# An antibody against the charged helices of an AcrR family regulator

How does an antibody hold on to a surface crowded with charge? Charged side chains are comfortable in water, and a binder that covers them has to repay the lost solvation with salt bridges or hydrogen bonds, while also fitting the nonpolar patches in between. That was the problem posed by this largely helical site on an AcrR family transcriptional regulator from Streptomyces.

Here was the target: MNREPRSDAVRNRQAILAAADELFARADGRTVSTDDVAAAAGVGKGTIFRAFGDRAGLLDALFERRAEGLRAEIIEAEGRNLGEGPQARVSGILRAVVRFKVANLSLVRAIEDAAGRRGSQSLFDSPPYRAVYRVLTEQIDSLPGPADRRMSSSWAAHVLLSAVRVDLLDHLLGEQMSAAELEEAVDALAQRLLPT

And here was the starting antibody Fv: VH: QITLKESGPTLVKPTQTLTLTCTVSGFSVDDISVHWIRQPPGKALEWLGVIVSETHKLYNAAFMSRLTITKDNSKNQVVLTMNNMDPVDTATYYCARLHFFAQHFQYWGQGTLVTVSS VL: DIQMTQSPSSLSASVGDRVTITCKASQDIFISLAWYQQKPGKAPKLLIYDASKRATGVPDRFSGSGYGTDFTFTISSLQPEDIATYFCQQESLLTVTFGQGTKLEIK

Predicted complex (target, then binder):
């Protein structure tokens, strides 16, 4: 049976993603280059470029593999906090984001750095940012209070997400804060920012 | 390449329990979230629920009292169970996968029509 | 609980016409909106995501726009193969809501 070009390309893509996934998992906050991935996967840089377009395409594919974990954490937080009301649900989402970013520090840094360099696109237009921003605004809009505080929900969501940027989290981890302490800090911020 | 395929009965009597199976190929069901969506004839699509894992499930409130979604990892399947079927539950039932960042359904099963009548 | 209201519910047009369909969200969904084409007996096919981005392989005649609560889908020059039902979909990480659909027919 003859080899098909599409099936070779699929195997190369999967091998590259598996190698990259392992490399980012071990990086522990260090930068992972495209050259590092090529070496770990046993392929040339040209093969990575053909499979993913560029570094950003590789990073997006890697993040999609891990993003189901973040969704699961958010669903669990919503279930756990339903009886405590919308403020607790917002805090649960933020804690899930902190846990995810700390567990995936090198990858999230690479993604947030790449989003900042995409010409006319900003971090705020990136799909990961928009997904979490949307969930936060939905929960904040369900909090009790005047219906005419629209700026507070949009502003509040952006402020909360700014407080969990990976560059800040990485800095605070380097100052010996634990992931649990970072989660407690976002809880405290949400309590002070959002109405009771 | 992921494919999804629904299977199960095409005719169910009122008050009976519907069980549909979504067979997934190309991915482990442990690595993806699977959604169930239905469409009554000539009407809008209705989202039923999602399973991410056995401990992380979300159901549409309109159906949650009679809806259960489970995974069977040994067969790489997702199972929909809906109790107390009524003729208004006649619909085509789909399983589908939503990508976290795409915020849209890239992969749909072909759908299976379930008719609820005596 | 987010509701999506789509209009019109049905539409007849001639080949070459510009066709416009609208979708209104009950609350601000930013740009989290997709448009699908569904032909009889088939699963839906994604055309537009993020309100305005065409999916891979979708012809240039299909476009979308909108932000917040008001969204528009346009076919710039209707073709015979465009007979289908079109519907919008909002998505959050927790819930998914569909518009009721617009049945498009060729005169």
């Amino acid at each position: 049976m003859n080899r098909e070009p599409r099936s070779d390309a699929v195997r190369n893509r999967q091998a590259i993603l598996a190698a990259a996934d392992e490399l980012f998992a071990r990086a522990d906050g260090r930068t992972v280059s495209t050259d590092d991935v090529a070496a770990a996967a046993g392929v040339g840089k040209g093969t990575i470029f053909r499979a993913f377009g560029d570094r950003a395409g590789l990073l997006d594919a890697l993040f999609e593999r891990r993003a189901e974990g973040l969704r699961a954490e958010i669903i669990e937080a919503e279930g756990r906090n339903l009886g405590e009301g919308p403020q607790a649900r917002v805090s649960g989402i933020l804690r899930a984001v902190v846990r995810f970013k700390v567990a995936n520090l090198s990858l999230v840094r690479a993604i947030e750095d790449a989003a900042g360099r995409r010409g006319s696109q900003s971090l705020f237009d990136s799909p990961p940012y928009r997904a979490v921003y949307r969930v936060l605004t939905e929960q904040i809009d369900s909090l009790p209070g005047p219906a005419d505080r629209r700026m507070s929900s949009s502003w509040a969501a952006h402020v909360l997400l700014s407080a969990v940027r990976v560059d800040l989290l990485d800095h605070l981890l380097g100052e010996q804060m634990s992931a649990a302490e970072l989660e407690e800090a976002v809880d405290a911020l949400a309590q002070r920012l959002l109405p009771t | 390449q992921i494919t999804l395929k629904e299977s199960g009965p095409t005719l169910v009597k009122p008050t009976q329990t519907l069980t549909l199976t979504c067979t997934v190929s190309g991915f482990s069901v442990d690595d993806i979230s699977v959604h169930w969506i239905r469409q009554p004839p000539g009407k809008a699509l209705e989202w039923l629920g999602v399973i991410v894992s056995e401990t992380h499930k979300l159901y549409n409130a309109a159906f949650m009292s009679r809806l259960t979604i489970t995974k069977d990892n040994s067969k790489n399947q997702v199972v929909l169970t809906m109790n107390n079927m009524d003729p208004v539950d006649t619909a085509t039932y789909y399983c589908a996968r939503l990508h976290f960042f795409a915020q849209h359904f890239q992969y749909w099963g072909q759908g299976t029509l379930v008719t609820v009548s005596s | 609980d987010i509701q999506m209201t789509q209009s019109p519910s049905s539409l007849s047009a001639s080949v070459g016409d510009r066709v416009t369909i609208t979708c209104k969200a009950s609350q601000d969904i930013f740009i989290s909106l997709a448009w699908y084409q569904q032909k009889p007996g088939k699963a839906p096919k994604l055309l537009i995501y993020d309100a305005s981005k065409r999916a891979t392989g979708v012809p240039d005649r299909f476009s979308g726009s909108g932000y917040g609560t008001d969204f528009t889908f346009t076919i710039s020059s209707l073709q015979p193969e465009d007979i289908a039902t079109y519907f919008c979909q909002q998505e959050s990480l927790l819930t998914v809501t569909f518009g009721q659909g617009t049945k498009l027919e060729i005169k």

The structures were computed, and each mutation's effect was inferred from the predicted interface, so nothing here was measured. Numbering runs sequentially along each chain, and I will mark the antibody's residues as heavy or light.

At the start, heavy Phe100 and Phe101 lay against the target around Ala67, and light Leu93 and Leu94 met target Val135. Heavy Ser33 hydrogen-bonded to target Glu68, and light Asp50 formed a salt bridge with target Arg130.

## The loops facing target Arg130 and Arg134

The first variant was heavy E54N + light S92M, and its predicted affinity fell far below that of the start. Heavy Glu54 had no stable partner, while light Ser92, in CDR-L3, grazed target Arg134 and Glu138. Methionine may have been too long for that spot, but the variant gave no reliable structure to inspect.

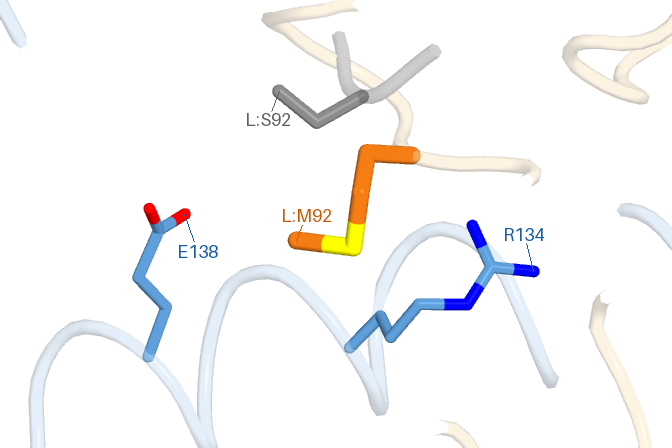
Light S92M beside target Arg134 and Glu138, with the old side chain in gray, the new one in orange and target residues in blue. Throughout, dashed lines are the polar contacts of just the one model drawn; some don't hold up in repeat predictions, and the text doesn't count them.

With heavy I32Y + light S92M, the complex was expected to form far less readily. Heavy Ile32 had only brushed target Glu68, and again no binding mode could be trusted. Suspicion fell on the shared methionine, although it was never tested alone.

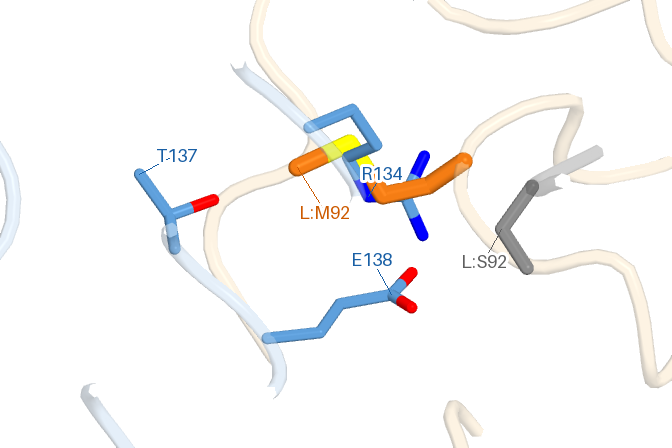
Light S92M, with the variant laid onto the earlier design's pose, near target Arg134, Thr137 and Glu138.

Swapped into the starting design, heavy K57E + heavy F100L + heavy Q103M + light I29Q severely impaired predicted binding. Heavy Phe100 had rested on target Ala67, Arg71 and Ala131, and light Ile29 on target Arg134, while the other two made only glancing contact. Lost nonpolar packing was a plausible cause, but four mutations and no dependable structure left the question open.

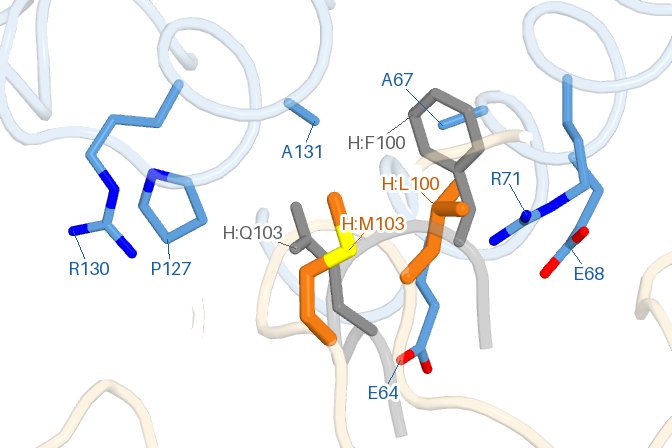
Heavy F100L and Q103M among target residues including Ala67, Arg71, Arg130 and Ala131.

For heavy E54N + light F30H, predicted affinity improved on the start, making this the best design so far. Light Phe30 had leaned on target Arg130, whereas the smaller, more polar histidine settled against target Tyr133. Heavy position 54 had no lasting contact before or after, so the histidine seemed the likelier contributor. The result also showed that heavy E54N could be tolerated, strengthening the case against light S92M.

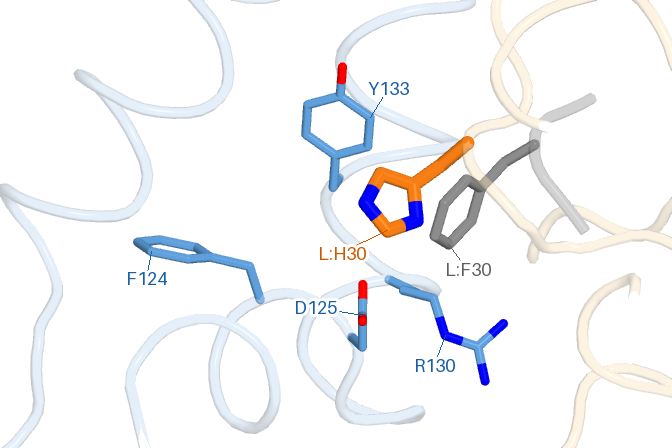
Light F30H with target Phe124, Asp125, Arg130 and Tyr133.

## CDR-H3 and CDR-L3

When that design underwent heavy K57R + heavy Q103D, the modelled complex formed much less readily. Heavy Lys57 had skimmed target Ile75, and heavy Gln103 had packed against target Ala131. The variant could not be placed with confidence, but a carboxylate beside an alanine might have lost water without gaining a partner.

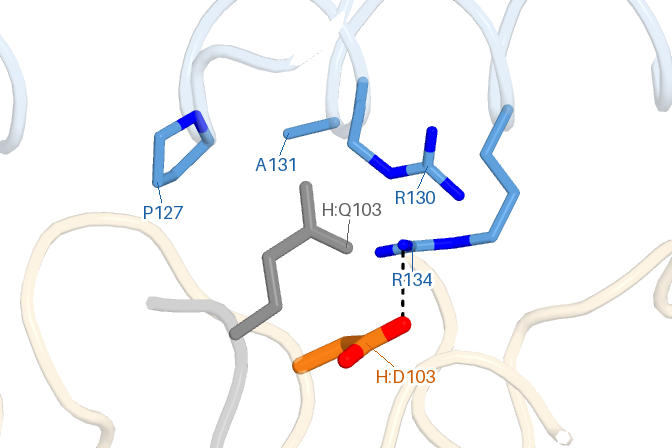
Heavy Q103D near target Pro127, Arg130, Ala131 and Arg134.

Introduced into the same design, heavy H99R + light E91G boosted predicted binding, and both mutations were carried forward. Heavy His99 had hydrogen-bonded to target Glu64. Arginine kept the packing there, formed a salt bridge and added a backbone hydrogen bond to target Arg71. Light position 91 hardly touched target Arg134 either way, but nearby light Ser92 gained packing on that arginine, and light Thr95 a hydrogen bond to target Glu138. Either the new charge pair or a resettled CDR-L3 could have outweighed the losses, which included a salt bridge from heavy Asp31 to target Arg65.

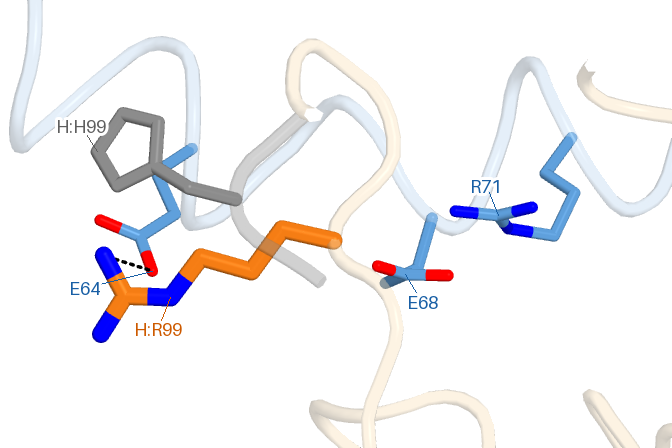
Heavy H99R with target Glu64, Glu68 and Arg71.

For light I31N + light S92M, the affinity prediction was a steep decline from the best design so far. Light Asn31 added a hydrogen bond to target Arg130. Light Met92, however, lay on target Ala131, giving up serine's packing on target Arg134 and its hydrogen bond to target Glu138. Light Thr95 lost its bond to that glutamate too, suggesting that the small hydroxyl had supported a local polar network.

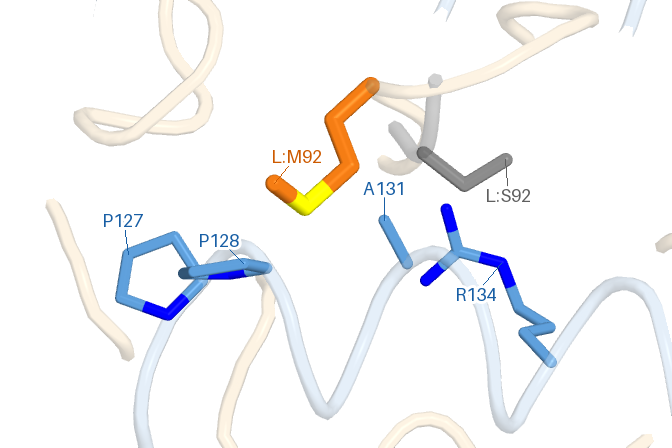
Light S92M, with the old binder laid onto the new pose, near target Pro127, Pro128, Ala131 and Arg134.

With heavy I32Y + heavy V52A + light S92T + light L93G, the complex was predicted to form far less readily. Even threonine at light position 92 missed the bond to target Glu138, and glycine removed light Leu93's packing on target Ala131 and Val135. The antibody shifted, with heavy Tyr32 only skimming the target and heavy Ala52 keeping target Ala72 while trading Glu68 and Arg71 for Ile75. A loosened CDR-L3 was one reasonable explanation.

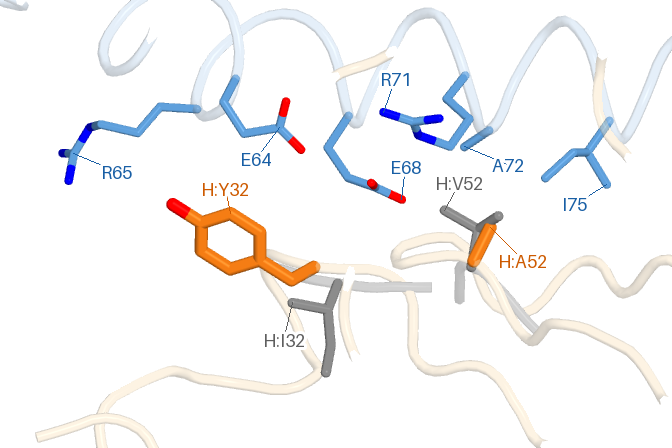
Heavy V52A and I32Y among target Glu64, Arg65, Glu68, Arg71, Ala72 and Ile75.

Placed in the best design so far, light S92F + light L93G sharply weakened computed binding. Light Phe92 packed on target Arg134 and bonded to it through the backbone, but had no hydroxyl for target Glu138. The leucine's packing vanished again, and the antibody moved, separating heavy Phe100 from target Leu70. Changes in CDR-L3 alone were thus enough to disturb the heavy chain's contacts.

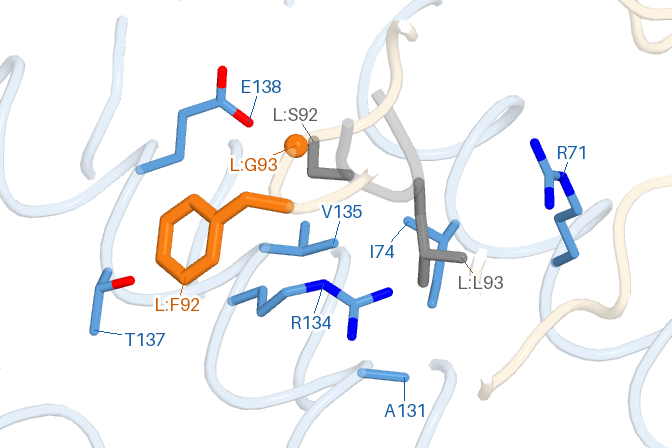
Light S92F and L93G with target residues including Ala131, Arg134, Val135 and Glu138.

## CDR-H2 and the tip of CDR-H3

For heavy V52A + heavy S53I + heavy K57T + heavy F101L, predicted affinity rose, and all four mutations entered the best design so far. Heavy Ile53 reached target Glu68 and Gly69, where serine had made no steady contact. Heavy Leu101 kept phenylalanine's contacts with target Glu64, Pro127 and Pro128, adding target Asp60 and Phe63 and a backbone hydrogen bond to Glu64.

Heavy Ala52 retained only target Ala72, whose backbone now hydrogen-bonded with heavy Asn54, and heavy Thr57 stayed peripheral. Both loops may have fitted the helix more closely, though no single mutation could take the credit.

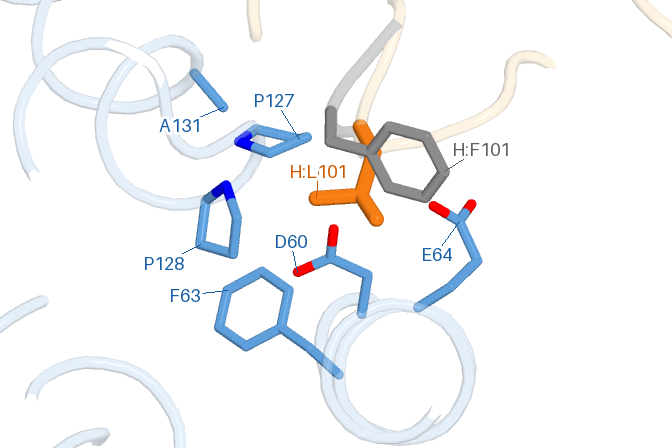
Heavy F101L with target Asp60, Phe63, Glu64, Pro127, Pro128 and Ala131.

After heavy L101N + light S92K, the complex was expected to form less readily. Heavy Asn101 hydrogen-bonded to target Asp60 and Glu64 but no longer packed on Pro128. Light Lys92 lay against target Glu138 with neither a salt bridge nor serine's hydrogen bond, and light Ile29 and His30 lost their packing on target Arg134. The new polar contacts apparently did not repay those losses.

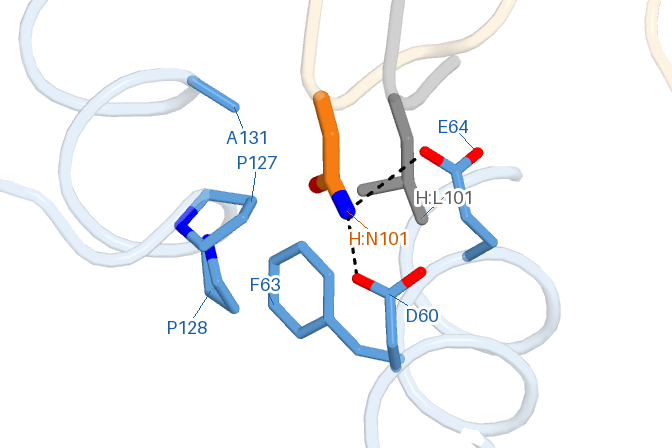
Heavy L101N among target residues including Asp60, Phe63, Glu64 and Pro128.

Swapped into the best design so far, heavy L101K + light G91I impaired predicted binding. Heavy Lys101 kept all of leucine's partners and added a salt bridge to target Asp60, so its contacts did not explain the decline. Light Ile91 lost the backbone hydrogen bond that glycine by then made to target Arg134, and light Leu93 slid from target Val135 to Ala131. Crowding in CDR-L3 or the cost of desolvating lysine could have been responsible.

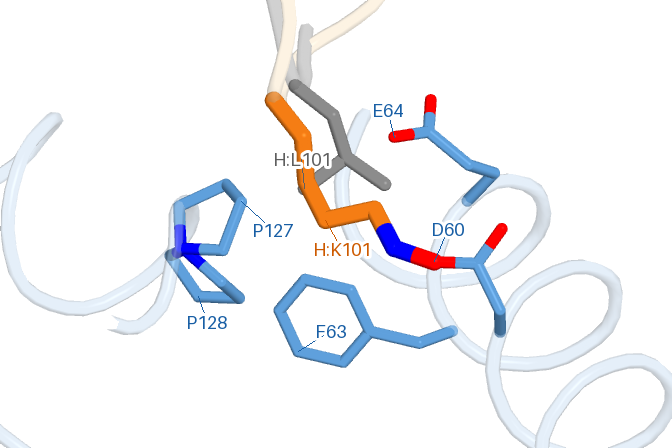
Heavy L101K beside target Asp60, Phe63, Glu64, Pro127 and Pro128.

## The target helix from Glu68 to Glu78

For heavy L58N + light L93H, computed affinity dropped far below the best design so far. Heavy Leu58 had covered target Ile75 and Glu78, while asparagine scarcely reached Ile75. Light His93 kept target Val135 and hydrogen-bonded to target Arg71, but light His30 lost its packing on target Arg134 and Thr137. Polar replacements probably suited these largely nonpolar contacts poorly.

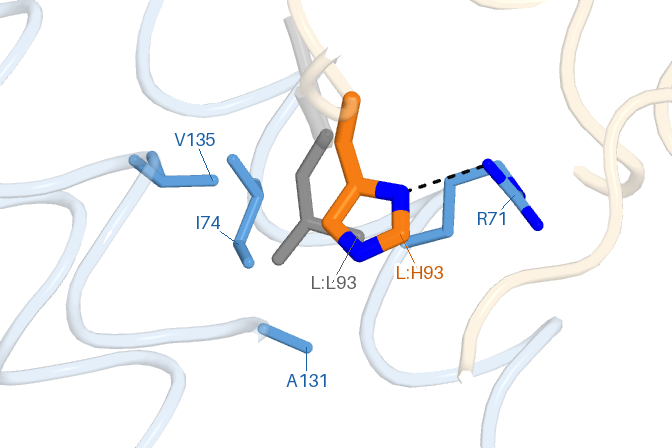
Light L93H with target Arg71, Ile74, Ala131 and Val135.

With heavy S33Y + heavy R97P, the modelled complex formed much less readily. Both original residues had held target Glu68, heavy Ser33 by hydrogen bonds and heavy Arg97 by a salt bridge. Tyrosine lay on target Arg71 instead, proline made no stable contact, and the antibody shifted. Depriving the glutamate of both partners was a likely cause, and proline may also have distorted the base of CDR-H3.

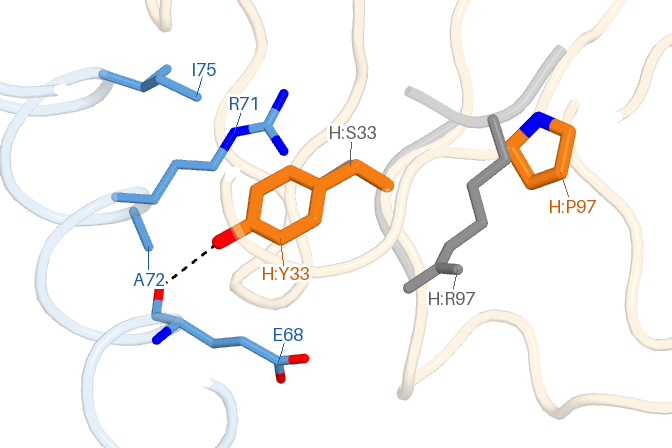
Heavy S33Y and R97P, with the old binder laid onto the new pose, near target Glu68, Arg71, Ala72 and Ile75.

## The whole interface

The best design overall combined heavy V52A + S53I + E54N + K57T + H99R + F101L with light F30H + E91G. It was predicted to bind far better than the start, with a confidently modelled interface.

Its sequence was: VH: QITLKESGPTLVKPTQTLTLTCTVSGFSVDDISVHWIRQPPGKALEWLGVIAINTHTLYNAAFMSRLTITKDNSKNQVVLTMNNMDPVDTATYYCARLRFLAQHFQYWGQGTLVTVSS VL: DIQMTQSPSSLSASVGDRVTITCKASQDIHISLAWYQQKPGKAPKLLIYDASKRATGVPDRFSGSGYGTDFTFTISSLQPEDIATYFCQQGSLLTVTFGQGTKLEIK

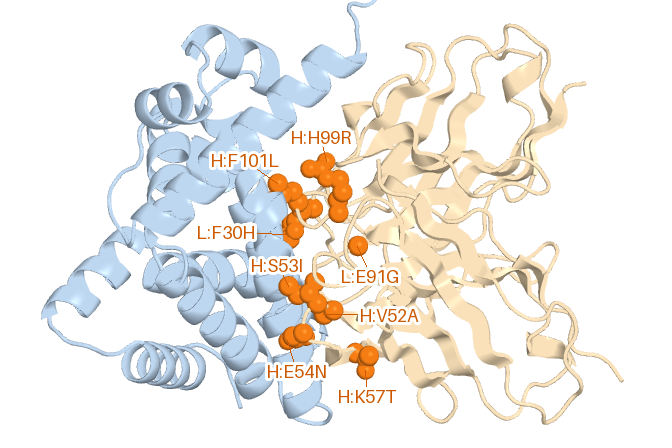
The whole final complex, with the target in pale blue, the binder in pale orange and side chains that differ from the start as orange spheres.

So what did this target want? The predictions favored polar partners for its glutamates: heavy Arg99 for target Glu64, heavy Ser33 and Arg97 for target Glu68, and light Ser92 and Thr95 for target Glu138. Between these they favored nonpolar packing, from heavy Phe100 and Leu101 around target Phe63, heavy Ile53 at target Gly69, heavy Leu58 at target Ile75, and light Leu93 and Leu94 at target Val135. Around target Arg134, the preferred arrangement had histidine at light position 30 and small residues at light positions 91 and 92.

Because mutations always came in groups, the warnings are inferences. The predictions argued against enlarging light Ser92, replacing light Leu93 with glycine or histidine, putting polar side chains in place of heavy Leu58 or Leu101, and taking away target Glu68's partners. An extra hydrogen bond or salt bridge was not enough when established contacts were lost elsewhere.